Designing an antibody against a DUF5615 domain-containing protein

The target is a bacterial DUF5615 domain-containing protein: MRFLLDEDVHVKLIDWLKEAGHDAIRVPSGFKNGQVIGLARTESRVLITRDKDFSNRFMYPPEKSAGVVVLSIHPPQLDKLISALTLLLEKLPSEKDFSGKLIILQEQGYRLLS

The starting antibody Fv, numbered sequentially along each chain, is: VH: QVQLVQSGAEVKKPGSSVKVSCKASGGIIIKFKISWVRQAPGQGLEWMGWIRLYFGLTNYAQKFQGRVIITADESSNTAYMELNSLKSEDTAVYYCAKSYLEENKKRKTSTFYGLDIWGQGTMVTVSS VL: DIVLTQTPLSLPVSLGDQASISCRSSQSLLASNGNNYLHWYLQKPGQSPKLLIYKASDRFSGVPDRFSGSGSGTDFTLKISRVEAEDLGVYFCSQSVFWTSLTFGAGTKLELK

All structures and effects described here are model-based predictions, and none has been tested experimentally.

The first step combines heavy-chain Arg52→Asn and Leu101→Pro. Arg52, in CDR-H2, forms a salt bridge with target Glu19, while Leu101, in CDR-H3, has no consistent contact. Does the pair raise, lower or preserve predicted binding? It lowers it sharply, and the antibody can no longer be placed reliably. Losing the charge pair could be responsible, as could proline distorting the loop. The starting design remains the best design so far.

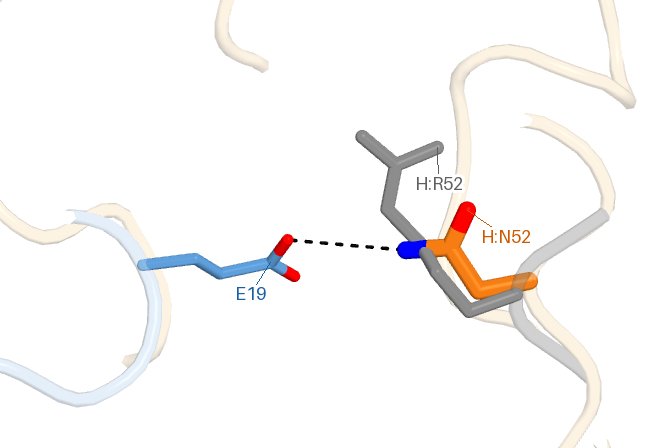
Heavy-chain Arg52→Asn beside target Glu19, with the old side chain gray, the new one orange and target residues blue. Dashes in these pictures mark polar contacts in a single prediction; the discussion ignores those that don't recur across predictions.

Next come heavy-chain Phe55→Trp and light-chain Ser32→Tyr. Phe55, in CDR-H2, lies against a helical patch of target Lys12, Asp15, Trp16, Glu19, Leu78 and Ile82. Ser32, in CDR-L1, hydrogen-bonds to the backbone of target Met1. Is the modelled grip weakened or strengthened? It is weakened, with no dependable pose, and both mutations are dropped. Either larger side chain might crowd its site, but this step cannot tell which.

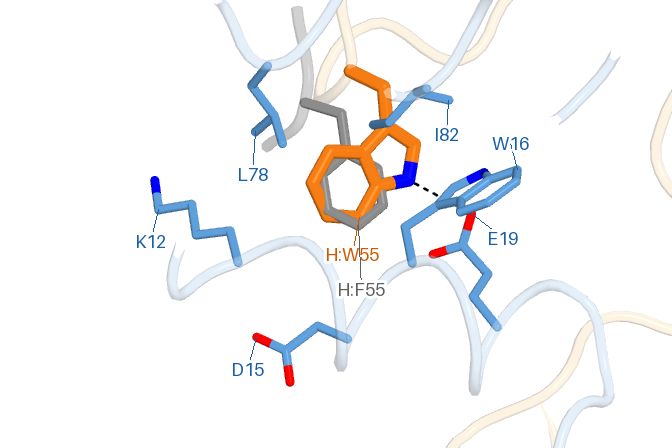
Heavy-chain Phe55→Trp with target Lys12, Asp15, Trp16, Glu19, Leu78 and Ile82.

Light-chain Ser32→Thr alone adds a methyl group to the residue that bonds to target Met1. Is predicted binding gained or reduced? Neither: it is about the same, and serine stays. Threonine keeps the hydrogen bond and also rests against Met1, while light-chain Trp99 loses contact with target Glu19. The site seems to have room for the methyl without rewarding it.

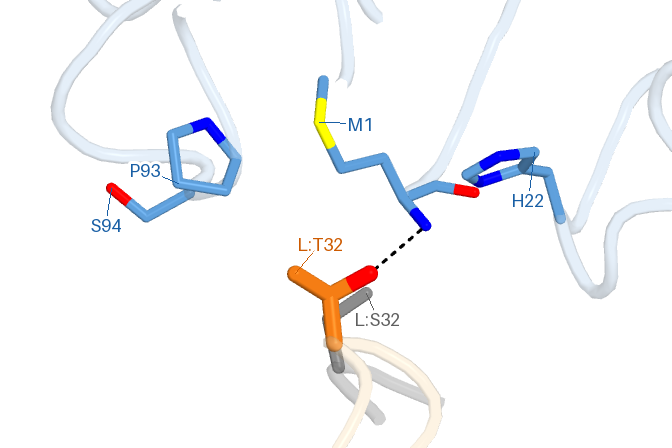
Light-chain Ser32→Thr with target Met1, His22, Pro93 and Ser94.

Heavy-chain Arg52→Asn now appears by itself, removing the salt bridge to target Glu19. How is the computed favourability of binding affected? It goes down steeply, no reliable pose emerges, and the mutation is discarded. This change is therefore enough to cause a loss like that of the first step. Short, neutral asparagine probably cannot replace the attraction between a long, positive side chain and the glutamate.

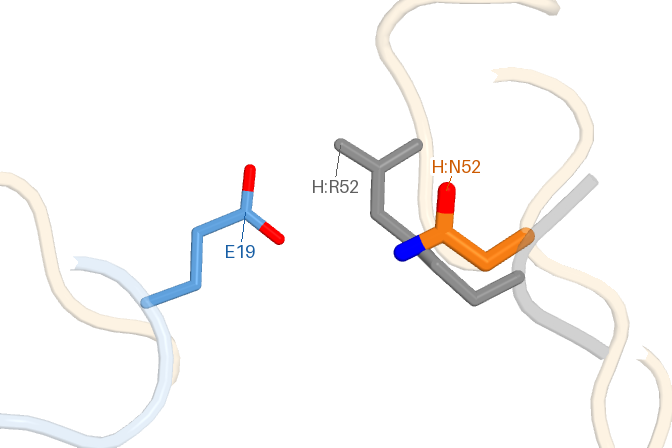
Heavy-chain Arg52→Asn near target Glu19.

The following step makes heavy-chain Leu101→Ile and Phe112→Val, both in CDR-H3. Leu101 has no lasting contact, and Phe112 leans on target Glu19. Is the binder predicted to be weaker or stronger? Neither, and the pair is not kept. Ile101 stays clear of the target and Val112 still reaches Glu19, which suggests that the ring is dispensable. Nearby, light-chain Trp99 gains a hydrogen bond to Glu19, heavy-chain Phe55 loses touch with it, and heavy-chain Thr111 lets go of target Lys18 and Gly21.

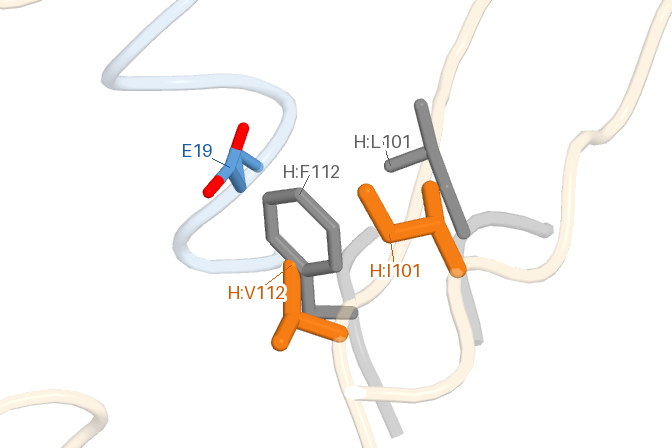
Heavy-chain Phe112→Val and Leu101→Ile, shown with target Glu19.

Light-chain Ser32→Arg puts a long, charged side chain where serine bonds to the backbone of target Met1. How does it alter the modelled interaction? It leaves the strength essentially unaltered and is set aside. Arginine lies against target Met1 and Pro93 and bonds to the Pro93 backbone instead. Meanwhile heavy-chain Ser110 and Thr111 lose their hold on target Lys18, Glu19 and Gly21, so gains and losses may cancel.

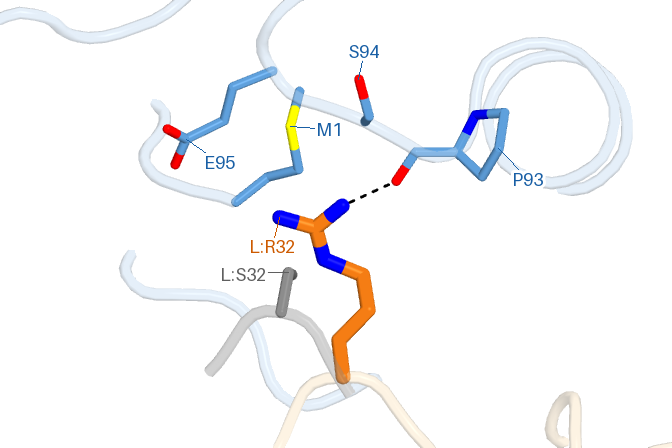
Light-chain Ser32→Arg with target Met1, Pro93, Ser94 and Glu95.

Heavy-chain Ser110→Lys changes a CDR-H3 residue whose backbone hydrogen-bonds to the backbone of target Glu19. Does it raise, lower or preserve predicted binding? It preserves it, and the starting design stands. Lysine makes the same bond and adds nothing, while light-chain Trp99 slips off Glu19. A bond between backbones plausibly cares little which side chain is attached.

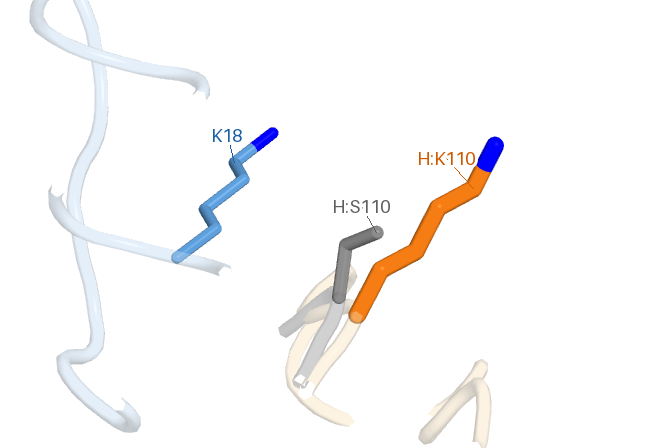
Heavy-chain Ser110→Lys near target Lys18.

Heavy-chain Lys108→Asn, also in CDR-H3, replaces a lysine that only grazes target Lys18. Does the predicted grip weaken or strengthen? It strengthens, and this becomes the best design so far. Asn108 hydrogen-bonds to target Lys18, Asp23 and the backbone of Ala24, extending the interface onto a strand. Its amide can both donate and accept hydrogen bonds, which likely suits this mixed polar surface, and it removes a positive charge from beside Lys18.

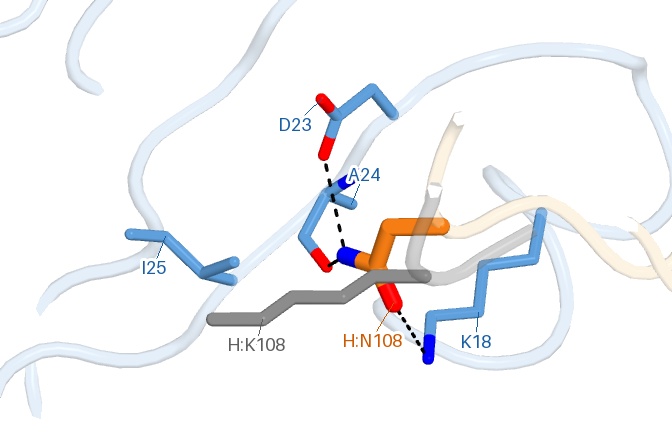
Heavy-chain Lys108→Asn with target Lys18, Asp23, Ala24 and Ile25.

On that design come light-chain Asn33→Leu and Thr100→Val. Asn33, in CDR-L1, hydrogen-bonds to the backbone of target Gly21, and Thr100, in CDR-L3, just brushes target Thr86 and Glu90. Is predicted binding gained or reduced? It is gained, and both mutations are carried forward. Leu33 trades the hydrogen bond for packing against target His22 and Asp23, Val100 remains marginal, and light-chain Phe98 loses contact with Glu90. The new packing may be worth more than the old bond, but neither mutation can be credited alone.

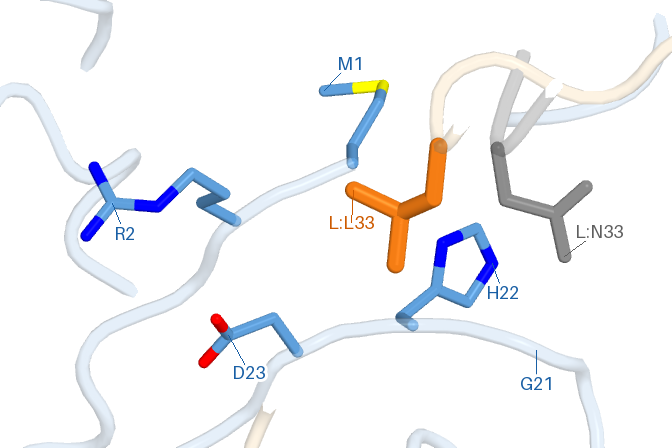
Light-chain Asn33→Leu with target Met1, Arg2, Gly21, His22 and Asp23.

The next step pairs heavy-chain Tyr54→Asp with Arg107→Tyr. Tyr54, in CDR-H2, covers target Lys12 and Asp15, hydrogen-bonding to Asp15 and, through its backbone, to Lys12. Arg107, in CDR-H3, scarcely reaches target Asp23. What happens to the computed favourability of binding? It goes down, and the pair is dropped. Asp54 keeps the backbone bond and forms a salt bridge with Lys12, but the ring's packing and the bond to Asp15 are gone. Tyr107 stays peripheral. An exposed salt bridge may be poor compensation, especially with the acidic Asp15 nearby, although losing the charge of Arg107 could also contribute.

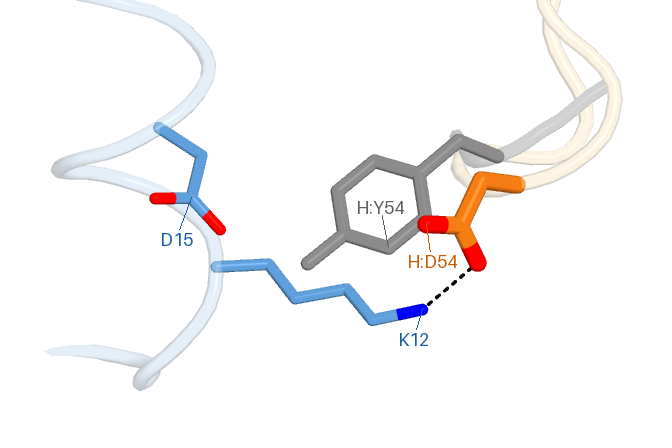
Heavy-chain Tyr54→Asp with target Lys12 and Asp15.

Heavy-chain Ser110→Asn arrives with light-chain Leu33→Tyr. Ser110 now touches target Lys18 as well as bonding to the Glu19 backbone, and Leu33 rests on target His22 and Asp23. Weaker or stronger, by prediction? Neither, so both are left behind. Asn110 keeps its contacts and adds a backbone bond with Lys18, Tyr33 retains only Asp23, and light-chain Phe98 picks up Glu19. These shifts may balance, or each may matter little.

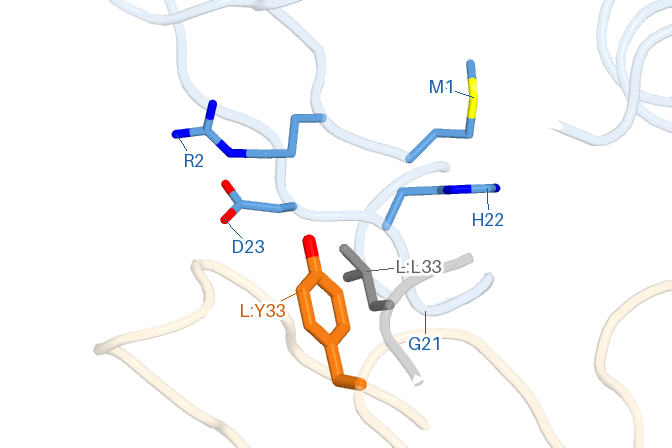
Light-chain Leu33→Tyr with target Met1, Arg2, Gly21, His22 and Asp23.

Heavy-chain Phe55→Tyr is combined with heavy-chain Asn108→Lys. In the best design so far, Phe55 touches target Asp15, Trp16, Glu19 and Ile82, while Asn108 hydrogen-bonds to target Asp23 and the Ala24 backbone and lies against Asp23 and Ile25. How is the modelled interaction altered? It comes out much the same, and neither mutation is adopted. Tyr55 keeps the ring's contacts, reaches target Lys12 and Leu78, and hydrogen-bonds to Glu19 and the Trp16 backbone. Lys108 gives up the strand and merely skims target Lys18, while light-chain Phe98 meets target Pro93. Since asparagine outperformed lysine earlier, tyrosine may be offsetting a loss, but it is not tested alone.

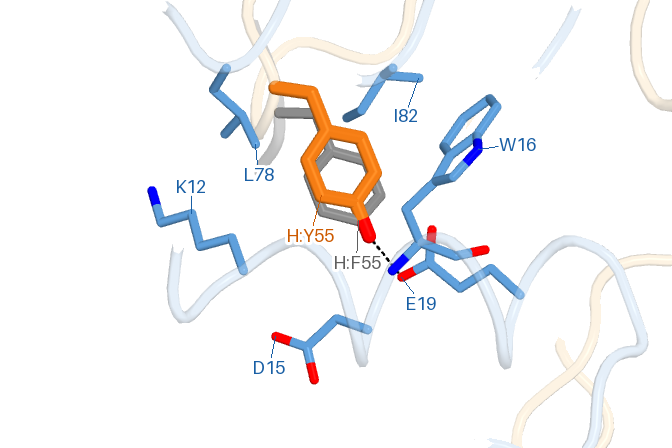
Heavy-chain Phe55→Tyr with target Lys12, Asp15, Trp16, Glu19, Leu78 and Ile82.

Now heavy-chain Arg52→Asn is joined by heavy-chain Ser110→His. Arg52 holds its salt bridge with target Glu19, and Ser110 contacts target Lys18 and the Glu19 backbone. Is predicted binding raised, lowered or preserved? It is lowered, and the pair is rejected. Asn52 does hydrogen-bond to Glu19 here. His110 keeps the backbone bond, lies along target Asp15, Lys18 and Glu19, and bonds to the Asp15 backbone. Given the earlier results at position 52, the likely lesson is that a neutral hydrogen bond falls short of the salt bridge, even with added contacts nearby.

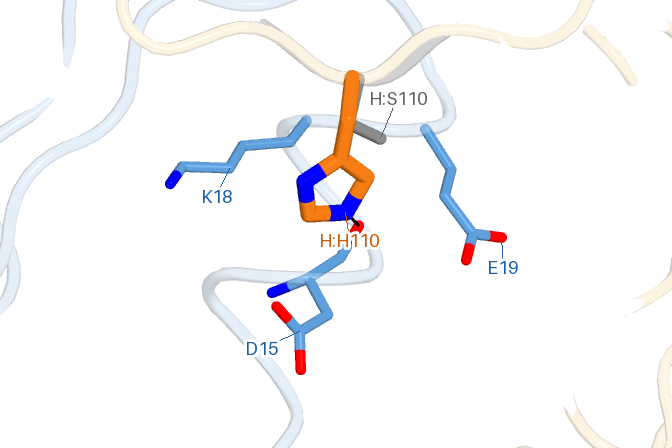
Heavy-chain Ser110→His with target Asp15, Lys18 and Glu19.

Light-chain Phe98→Pro changes a CDR-L3 residue that has no stable contact in the best design so far. Is the modelled grip weakened or strengthened? It is strengthened, and the mutation is carried forward. Pro98 settles against target Ala20, and its neighbour, light-chain Trp99, gains a hydrogen bond to the backbone of target Trp16. Proline restricts the backbone, so it may hold the loop in a shape that presents Trp99 well to the helix.

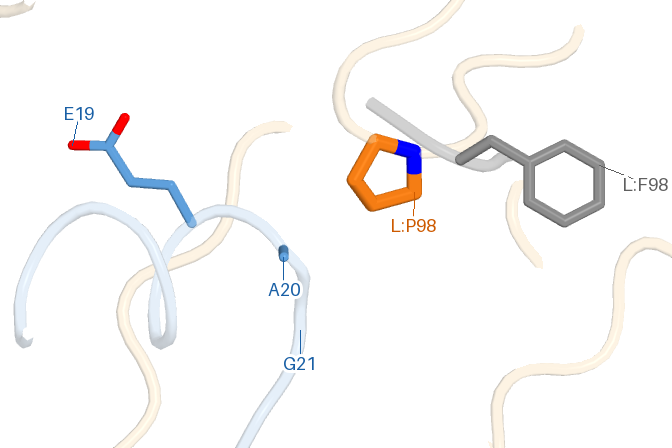
Light-chain Phe98→Pro with target Glu19, Ala20 and Gly21, the old binder laid onto the new pose.

Heavy-chain Thr111→Ile removes the hydroxyl from a CDR-H3 residue that hydrogen-bonds to the backbone of target Lys18 and touches target Gly21. Is predicted binding gained or reduced? Neither, and threonine stays. Isoleucine loses the bond but still sits against Gly21. The bond probably contributes little, as can happen where water competes for the same partners.

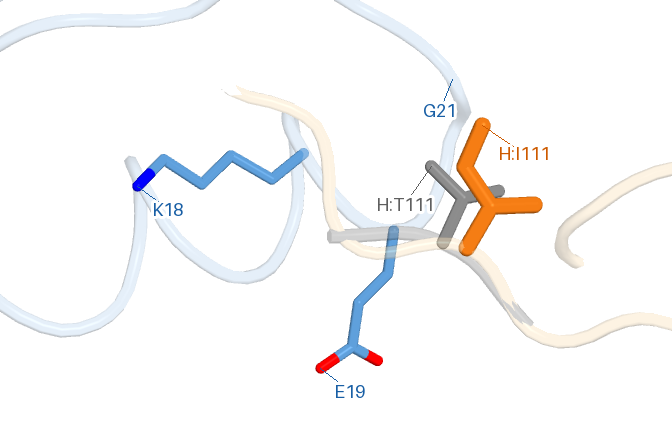
Heavy-chain Thr111→Ile with target Lys18, Glu19 and Gly21.

Heavy-chain Phe55→Gly removes the ring that lies against target Lys12, Asp15, Trp16, Glu19 and Ile82. How does the computed favourability of binding respond? It falls steeply, the complex has no trustworthy pose, and the mutation is discarded. Glycine presumably leaves the hydrophobic surface around Trp16 and Ile82 uncovered, and may also loosen CDR-H2.

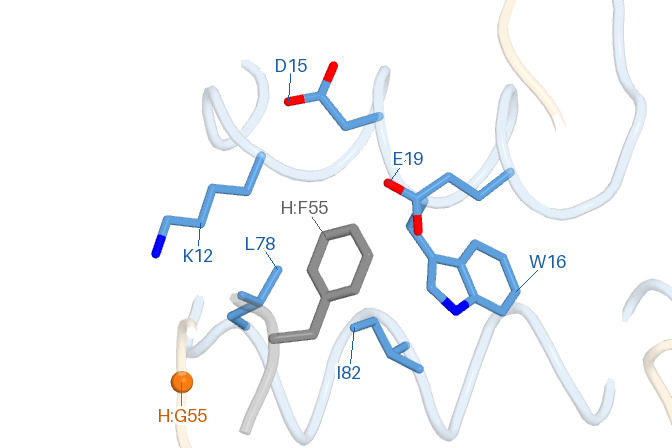
Heavy-chain Phe55→Gly with target Lys12, Asp15, Trp16, Glu19, Leu78 and Ile82, the variant laid onto the earlier design's pose.

The overall best design carries heavy-chain Lys108→Asn and light-chain Asn33→Leu, Phe98→Pro and Thr100→Val. It is predicted to bind far better than the start, with a confidently modelled interface.

Its sequence is: VH: QVQLVQSGAEVKKPGSSVKVSCKASGGIIIKFKISWVRQAPGQGLEWMGWIRLYFGLTNYAQKFQGRVIITADESSNTAYMELNSLKSEDTAVYYCAKSYLEENKKRNTSTFYGLDIWGQGTMVTVSS VL: DIVLTQTPLSLPVSLGDQASISCRSSQSLLASLGNNYLHWYLQKPGQSPKLLIYKASDRFSGVPDRFSGSGSGTDFTLKISRVEAEDLGVYFCSQSVPWVSLTFGAGTKLELK

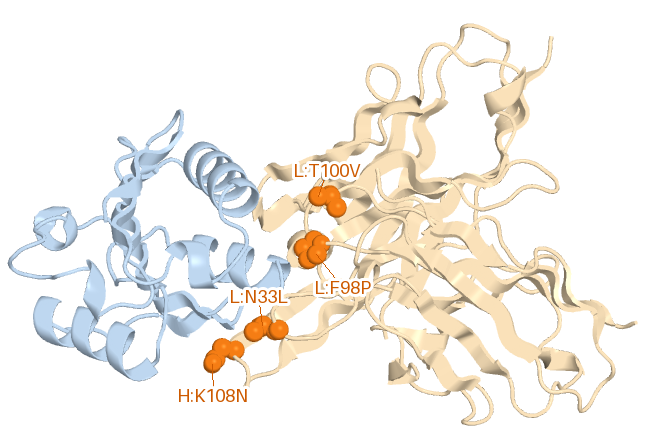
The whole final complex, with the target pale blue, the binder pale orange and side chains that differ from the start as orange spheres.

The predictions favor a binder anchored on the target helix that carries Lys12, Asp15, Trp16 and Glu19. They favor arginine at heavy-chain 52 to pair with Glu19, and an aromatic ring at heavy-chain 55 to cover Trp16 and Ile82, with phenylalanine established and tyrosine plausible. Tyrosine at heavy-chain 54 appears to suit Lys12 and Asp15.

Around that anchor, they favor asparagine at heavy-chain 108 for the target's Asp23 to Ile25 strand, and proline at light-chain 98 beside Trp99 for target Trp16 and Ala20. Leucine at light-chain 33, against target His22 and Asp23, is favored in company with valine at light-chain 100. Light-chain 32 and heavy-chain 110, 111 and 112 accept some substitutions without predicted gain.

The clearest things to avoid are losing the charge at heavy-chain 52 and removing the ring at heavy-chain 55. Tryptophan at heavy-chain 55 with tyrosine at light-chain 32 is also disfavored, as is aspartate at heavy-chain 54 with tyrosine at heavy-chain 107, though in each pair the responsible mutation remains uncertain.